Client: What are we starting from, and how does it sit?

The target is a thioredoxin from Opitutaceae: MESTSSLVSHATVADFASVALDASADRLVLVDFWAGWCGPCKAMSPVLDEIASTHPDTVKVVKVDVDSEQKLALDHGIRALPTLLLIKDRAVVKQLVGLQSAAAISEAVAAA

The starting binder is a nanobody: EVQLVESGGGLVQAGGSLRLSCVASGIDISDGIMAWYRQPPGNERDWVATIHRFLTAYADSVKGRFTVSRDNAKNTLYLQMNSLEPEDTATYYCWDNDNDIWGQGTLVTVSS

Predicted complex (target, then binder):
């Protein structure tokens, strides 16, 4: 049974491998590194949610709150927010740094 | 007794660079949320950039051109501004989010 929560997940260091890496075998996983103090992050969040909901068989969004999950951010070399990682078959295939338009994200998804 | 003092502003030609400093006294800014804002002549203060620990976020208008950083040994916040444009003309303020303290500002004027 697929639900909205399975299309958009919030990851921790404990479950990242499952919700993002393992899931990337079946769908392109968009990992959104964000923080509550980051205005552009708030602007990008609904764009990502819509992409996941309109492409549920091919795209999953995983969100990482970097204030809670500093180790995940460090392990992936994240320095600027927002940062979007596109993961396929357990590998990062694209990194987008900073606020991205719906068109830019869609283009990156299509090319992946 | 708690102060933030900005410096480094001045007149610069378009395309040039400046580095702003914000020296904190009476508080330790090492792990806090610190930000730069700017107030163009006759306008409201606009957010420019935020730093929290190793993480940063930037307004879309300055991303790729400005870099916020912090020197913990000197208790100083920096804003490196490259590829300056006339639209960057403003008084620049540093802000300690955690304590809600503002500096007095430093004027940057970018001539064409």
């Amino acid at each position: 049974m697929e639900s909205t929560s399975s299309l958009v997940s919030h990851a921790t260091v404990a479950d990242f491998a499952s919700v993002a890496l393992d899931a990337s075998a079946d769908r392109l996983v968009l990992v959104d590194f964000w923080a509550g103090w980051c205005g552009p992050c708030k602007a990008m969040s609904p764009v990502l949610d819509e992409i996941a909901s309109t492409h549920p068989d091919t795209v999953k969004v995983v969100k990482v709150d970097v204030d809670s999950e500093q180790k995940l951010a460090l392990d992936h070399g994240i320095r600027a927010l927002p940062t979007l990682l596109l993961i396929k078959d357990r590998a990062v295939v694209k990194q987008l740094v900073g606020l991205q338009s719906a068109a830019a994200i869609s283009e990156a998804v299509a090319a992946a | 007794e708690v102060q933030l003092v900005e410096s480094g502003g001045g007149l610069v030609q378009a395309g040039g660079s400046l580095r702003l400093s914000c020296v904190a006294s009476g508080i330790d800014i090492s792990d806090g949320i610190m930000a730069w804002y700017r107030q163009p002549p006759g306008n409201e203060r606009d957010w420019v950039a935020t730093i929290h620990r190793f993480l940063t976020a930037y307004a879309d208008s300055v991303k790729g051109r400005f870099t916020v950083s912090r020197d913990n040994a000197k208790n100083t916040l920096y804003l490196q501004m490259n590829s300056l444009e006339p639209e960057d003309t403003a008084t620049y303020y540093c802000w300690d989010n955690d304590n809600d303290i503002w500096g007095q500002g430093t004027l940057v004027t970018v001539s064409s």

Consultant: Numbering runs sequentially along each chain, without an antibody scheme. Every structure and outcome here is computed, and none has been measured.

The binder engages mainly through CDR2. Its T50, H52, L55 and A57, with I33 from CDR1, gather around the target's loop residue W37. Its R53 and F54 meet the target helix carrying Q70, while its T56 pairs backbone to backbone with target R79 and L81. From the framework, W47 rests on target P40 and K63 hydrogen-bonds to the backbone of target L99. This design is our first incumbent, the one to beat.

Client: How would L to Y at binder position 55 change the interaction?

Consultant: It is predicted to weaken it greatly. L55 nestles among the target's W37, V66, I78 and L81, and the variant has no reliable placement. A bulky ring with a hydroxyl may not suit that greasy pocket as this loop presents it.

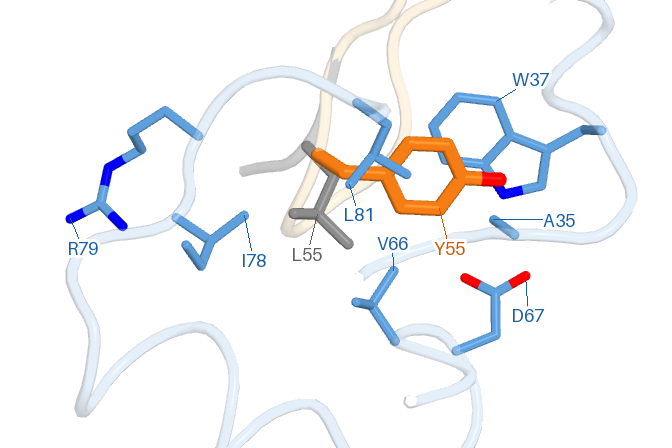
L to Y at 55, overlaid on the earlier pose near target W37, V66, I78 and L81, with the old side chain gray, the new one orange and target residues blue. Only one of the repeated predictions is pictured each time, with dashes for its possible hydrogen bonds; some don't hold up in repeat predictions, and the text doesn't count them.

Client: Does F to Q at position 54 retain, exceed or fall short of the incumbent's binding?

Consultant: It falls short in the prediction. F54 lies against the target's Q70, A73, L74 and R79. With glutamine the docking becomes uncertain, perhaps because a flexible amide cannot replace a broad nonpolar face.

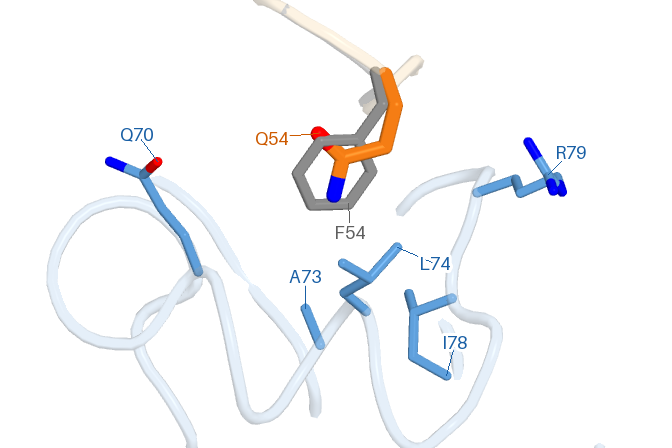
F to Q at 54, beside target Q70, A73, L74 and R79.

Client: With F to T at position 54, is the binder stronger or weaker?

Consultant: Much weaker, as modelled, and no dependable pose emerges. Threonine is probably too short to cover target A73 and L74. Both polar replacements suggest that this helix favors a large hydrophobic partner.

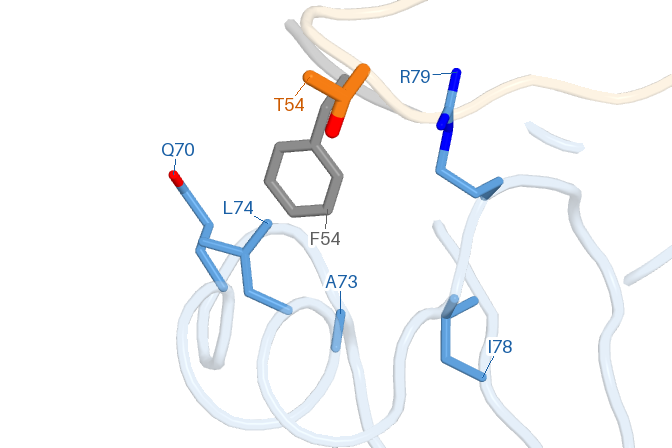
F to T at 54, beside target Q70, A73, L74 and R79.

Client: How would binding shift with T to W at position 56?

Consultant: It is expected to weaken. T56 pairs with the backbone of target R79 and L81 and makes a further hydrogen bond to R79's backbone. The variant cannot be placed with confidence. Tryptophan lacks threonine's hydroxyl, and its bulk may disturb the pairing.

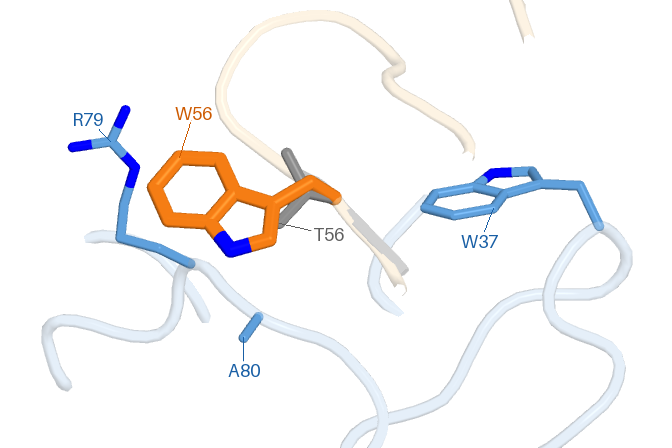
T to W at 56, near target W37, R79 and A80.

Client: Is T to S at position 50 a downgrade?

Consultant: No, it is predicted to be a lateral move. Serine still touches target W37, so threonine's methyl seems dispensable. Binder A57 loses target L81 and binder K63 loses its bond to L99, at no evident cost. The incumbent stays.

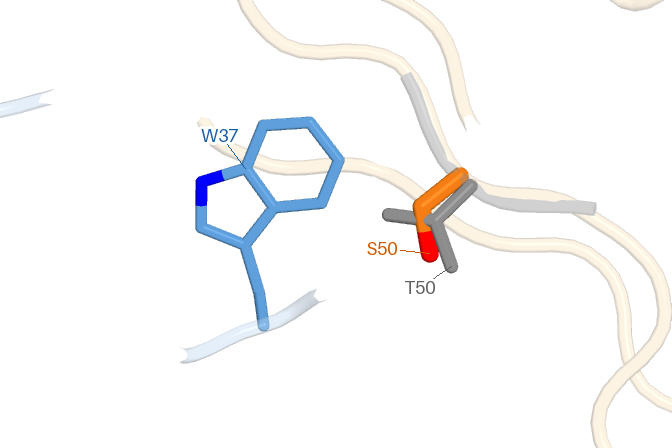
T to S at 50, next to target W37.

Client: Would binding suffer with A to N at position 57?

Consultant: Yes, severely, by the prediction. A57 tucks against the target's W37, C38 and L81, whereas asparagine yields no trustworthy complex. The space probably has little room for more than a methyl.

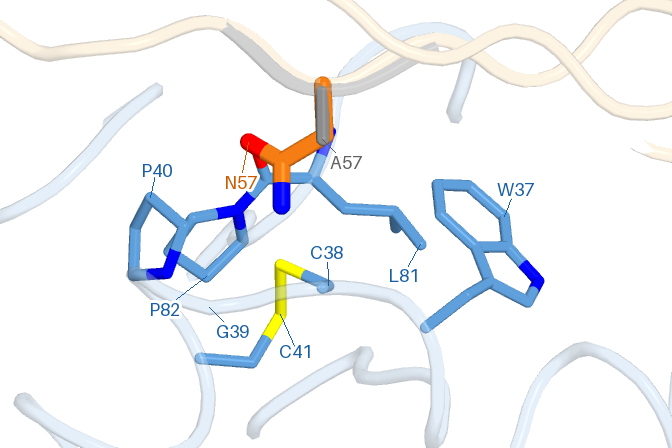
A to N at 57, overlaid on the earlier pose near target W37, C38 and L81.

Client: What would H to Y at position 52 do to the interaction?

Consultant: It would weaken it sharply in the model. H52 leans on target W37 and hydrogen-bonds to both W37 and D67. Tyrosine leaves the pose unresolved, and its larger ring may be unable to offer a donor where D67 needs one.

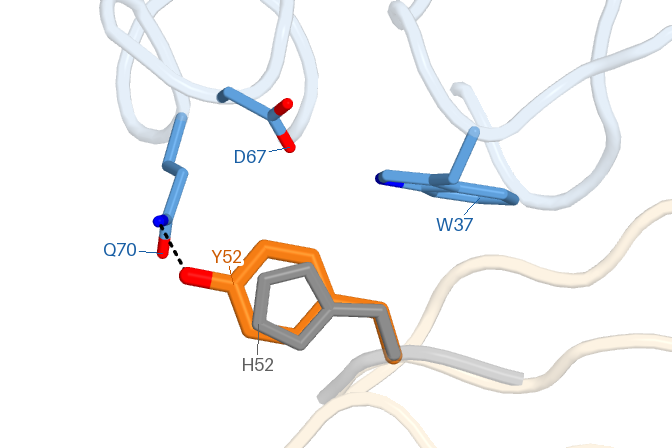
H to Y at 52, near target W37, D67 and Q70.

Client: Does A to W at position 57 match, exceed or fall short of the incumbent?

Consultant: Its predicted binding falls short, with no convincing pose. Tryptophan is largely hydrophobic, so the trouble beside target C38 and L81 looks like size as well as any polarity.

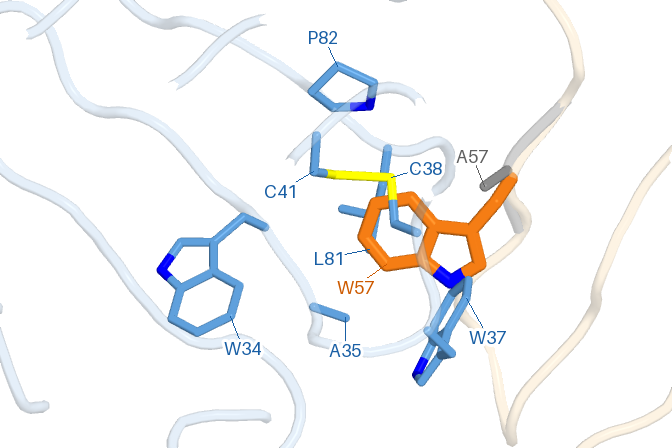
A to W at 57, overlaid on the earlier pose near target W37, C38 and L81.

Client: Would you call R to Q at position 53 stronger or weaker?

Consultant: Weaker, as computed. R53 lies along target Q70 and hydrogen-bonds to it, while the variant docks unreliably. Glutamine can form hydrogen bonds too, so the contacts leave this unexplained.

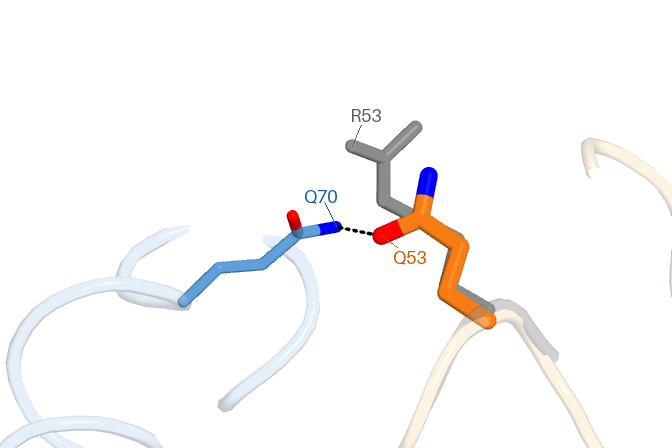
R to Q at 53, beside target Q70.

Client: And how would binding shift with R to S at position 53?

Consultant: The prediction is that it would not shift. Serine only grazes target Q70, so arginine's hydrogen bond appears optional, and its loss cannot by itself explain the glutamine result. We keep arginine.

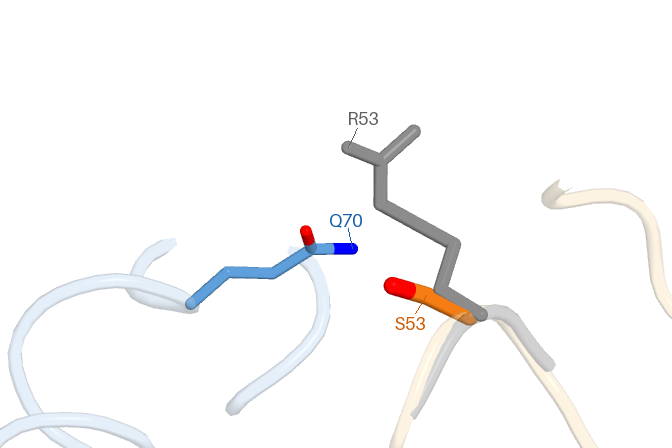
R to S at 53, beside target Q70.

Client: Should I consider I to L at position 33, in CDR1, a downgrade?

Consultant: No, it is a predicted upgrade and becomes the incumbent. Both side chains rest on target W37, and binder K63 loses its bond to target L99. Leucine's different branching may fit the indole better, though the contacts do not show why.

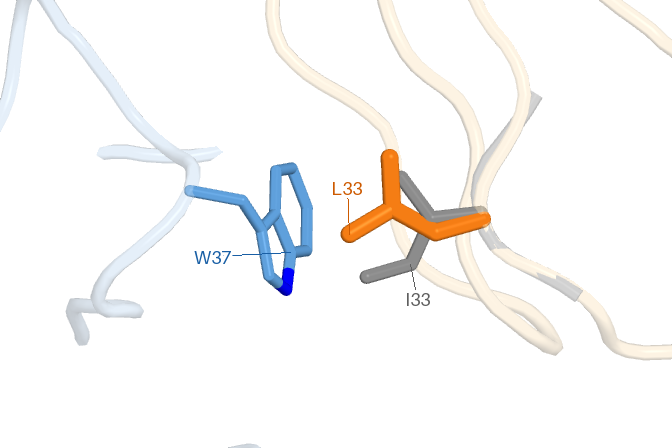
I to L at 33, against target W37.

Client: With L33 in place, would binding suffer from L to F at position 55?

Consultant: Yes, the computed loss is large. In this incumbent, L55 contacts the target's W37, V66, I78 and R79. Phenylalanine gives no credible pose, suggesting that a ring is hard to accommodate with these neighbors, even without tyrosine's hydroxyl.

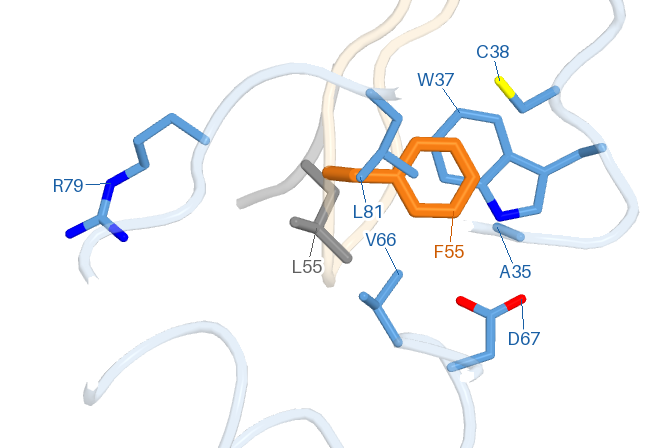
L to F at 55, overlaid on the earlier pose near target W37, V66 and R79.

Client: How would L to H at position 55 change things?

Consultant: Predicted binding weakens greatly, and the placement is again unreliable. Histidine puts a rigid, polar ring where leucine meets target V66 and I78, probably a poor match for those nonpolar side chains.

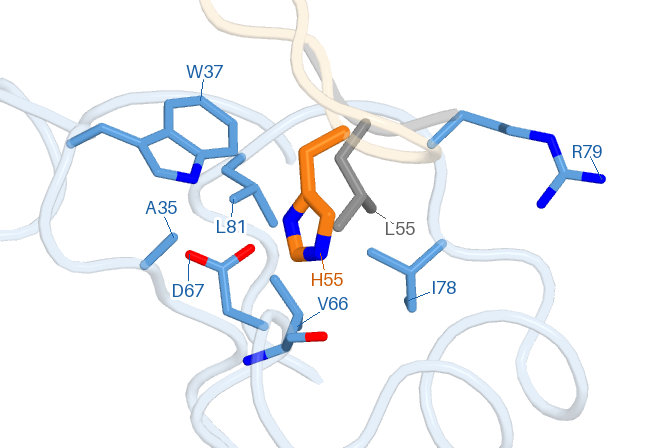
L to H at 55, overlaid on the earlier pose near target W37, V66 and I78.

Client: Does T to N at position 50 retain, exceed or fall short of the incumbent's binding?

Consultant: It is predicted to fall short. Asparagine keeps threonine's contact with target W37 and adds a hydrogen bond to its backbone, and binder K63 regains target L99. Those gains do not explain a loss, though shedding water from the larger amide may cost more than the bonds repay.

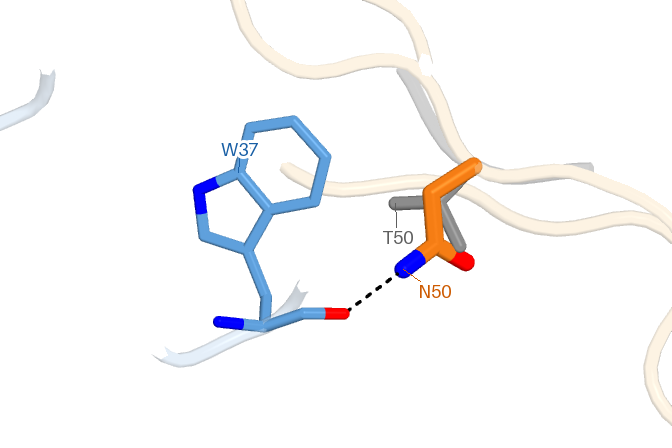
T to N at 50, next to target W37.

Client: Is R to L at position 53 stronger or weaker?

Consultant: Neither, since modelled binding is comparable. In this incumbent arginine simply lies against target Q70, and leucine does the same. The charge seems unnecessary, but the substitution is not carried forward.

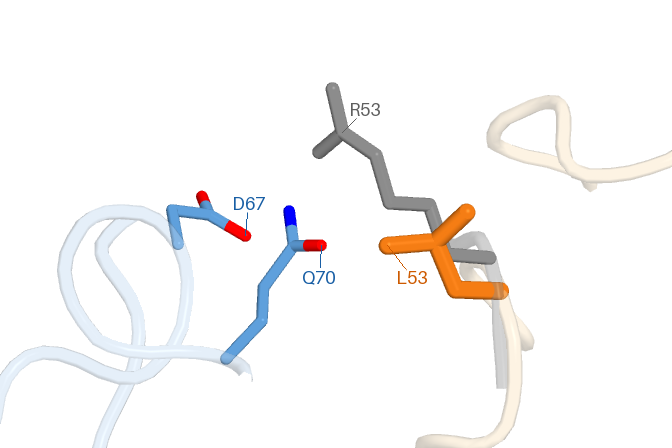
R to L at 53, near target D67 and Q70.

Client: How would binding shift with A to Y at position 57?

Consultant: It is expected to weaken drastically. A57 now sits against target C38 and L81, and tyrosine leaves no well-defined complex. As with asparagine and tryptophan, crowding is the likely cause.

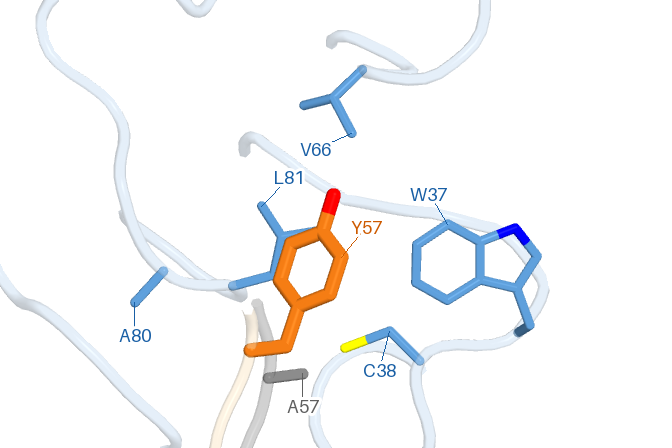
A to Y at 57, near target W37, C38 and L81.

Client: Is H to K at position 52 a downgrade?

Consultant: No, the prediction makes it an upgrade, and it joins L33 in the incumbent. Lysine keeps the contact with target W37 and trades histidine's hydrogen bonds for a salt bridge with target D67. Binder L55 also picks up target L81. A flexible chain with a charged tip plausibly suits an indole next to an acid.

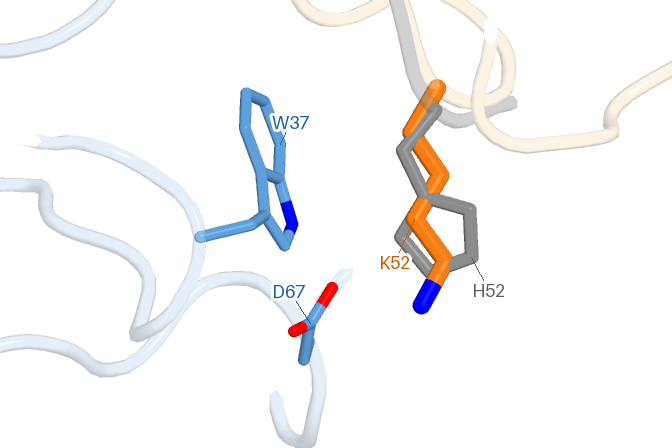
H to K at 52, beside target W37 and D67.

Client: Would binding suffer with K to N at position 52?

Consultant: Yes, the predicted drop is steep, and no firm pose remains. Short, neutral asparagine cannot form the salt bridge with target D67 and probably covers less of W37.

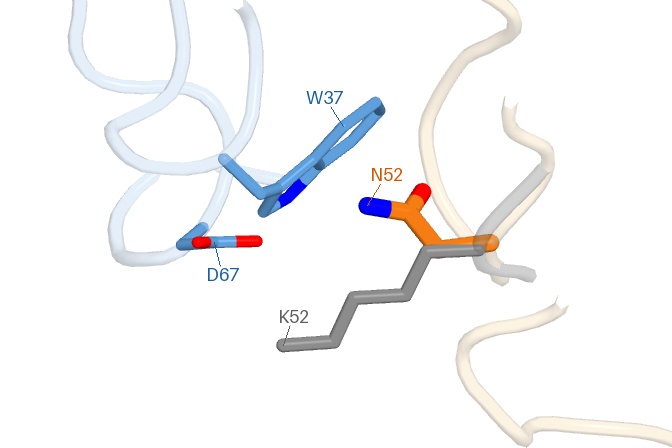
K to N at 52, overlaid on the earlier pose near target W37 and D67.

Client: How would L to F at position 55 change the interaction in this incumbent?

Consultant: It is predicted to strengthen it, so we carry it forward. F55 keeps leucine's contacts with the target's W37, V66, I78, R79 and L81 and extends to Q70, A73 and L74. Binder K52 now also presses against target D67. Binder F54 gives up target A73, and T56 loses its extra bond to R79 while keeping the backbone pairing.

The earlier round with this substitution differed only in having histidine at 52. Flexible lysine may let the loop accommodate a ring where histidine did not.

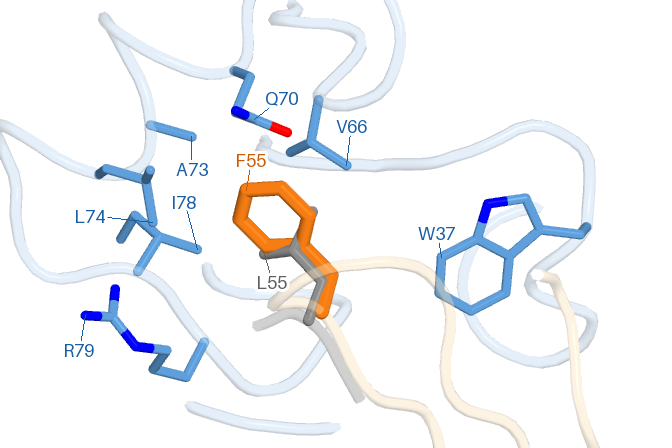
L to F at 55, among target W37, V66, Q70, A73, L74, I78 and R79.

Client: Which design is best overall?

Consultant: The one combining I to L at 33, H to K at 52 and L to F at 55. Its modelled interface is confident, and its predicted binding is far better than the start's.

Its sequence is: EVQLVESGGGLVQAGGSLRLSCVASGIDISDGLMAWYRQPPGNERDWVATIKRFFTAYADSVKGRFTVSRDNAKNTLYLQMNSLEPEDTATYYCWDNDNDIWGQGTLVTVSS

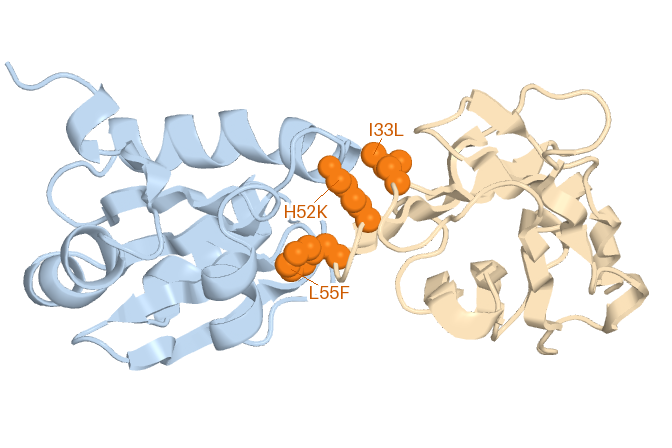
The whole final complex, with the target pale blue, the binder pale orange and side chains that differ from the start as orange spheres.

Client: So what does this target want from a binder?

Consultant: The predictions favor surrounding the target's W37, with leucine at binder position 33, a small threonine or serine at 50, and lysine at 52 to reach target D67. They favor phenylalanine at 54 against the target helix, and a hydrophobic residue at 55 in the pocket by target V66 and I78: leucine, or better, phenylalanine once K52 is present. Threonine at 56 preserves the backbone pairing, and 57 does best as alanine. Position 53 accepts arginine, serine or leucine.

They disfavor asparagine at 50, tyrosine or asparagine at 52, glutamine at 53, polar replacements at 54, tryptophan at 56 and larger side chains at 57. At 55, they disfavor a ring while 52 is histidine, so judge that position together with its neighbors.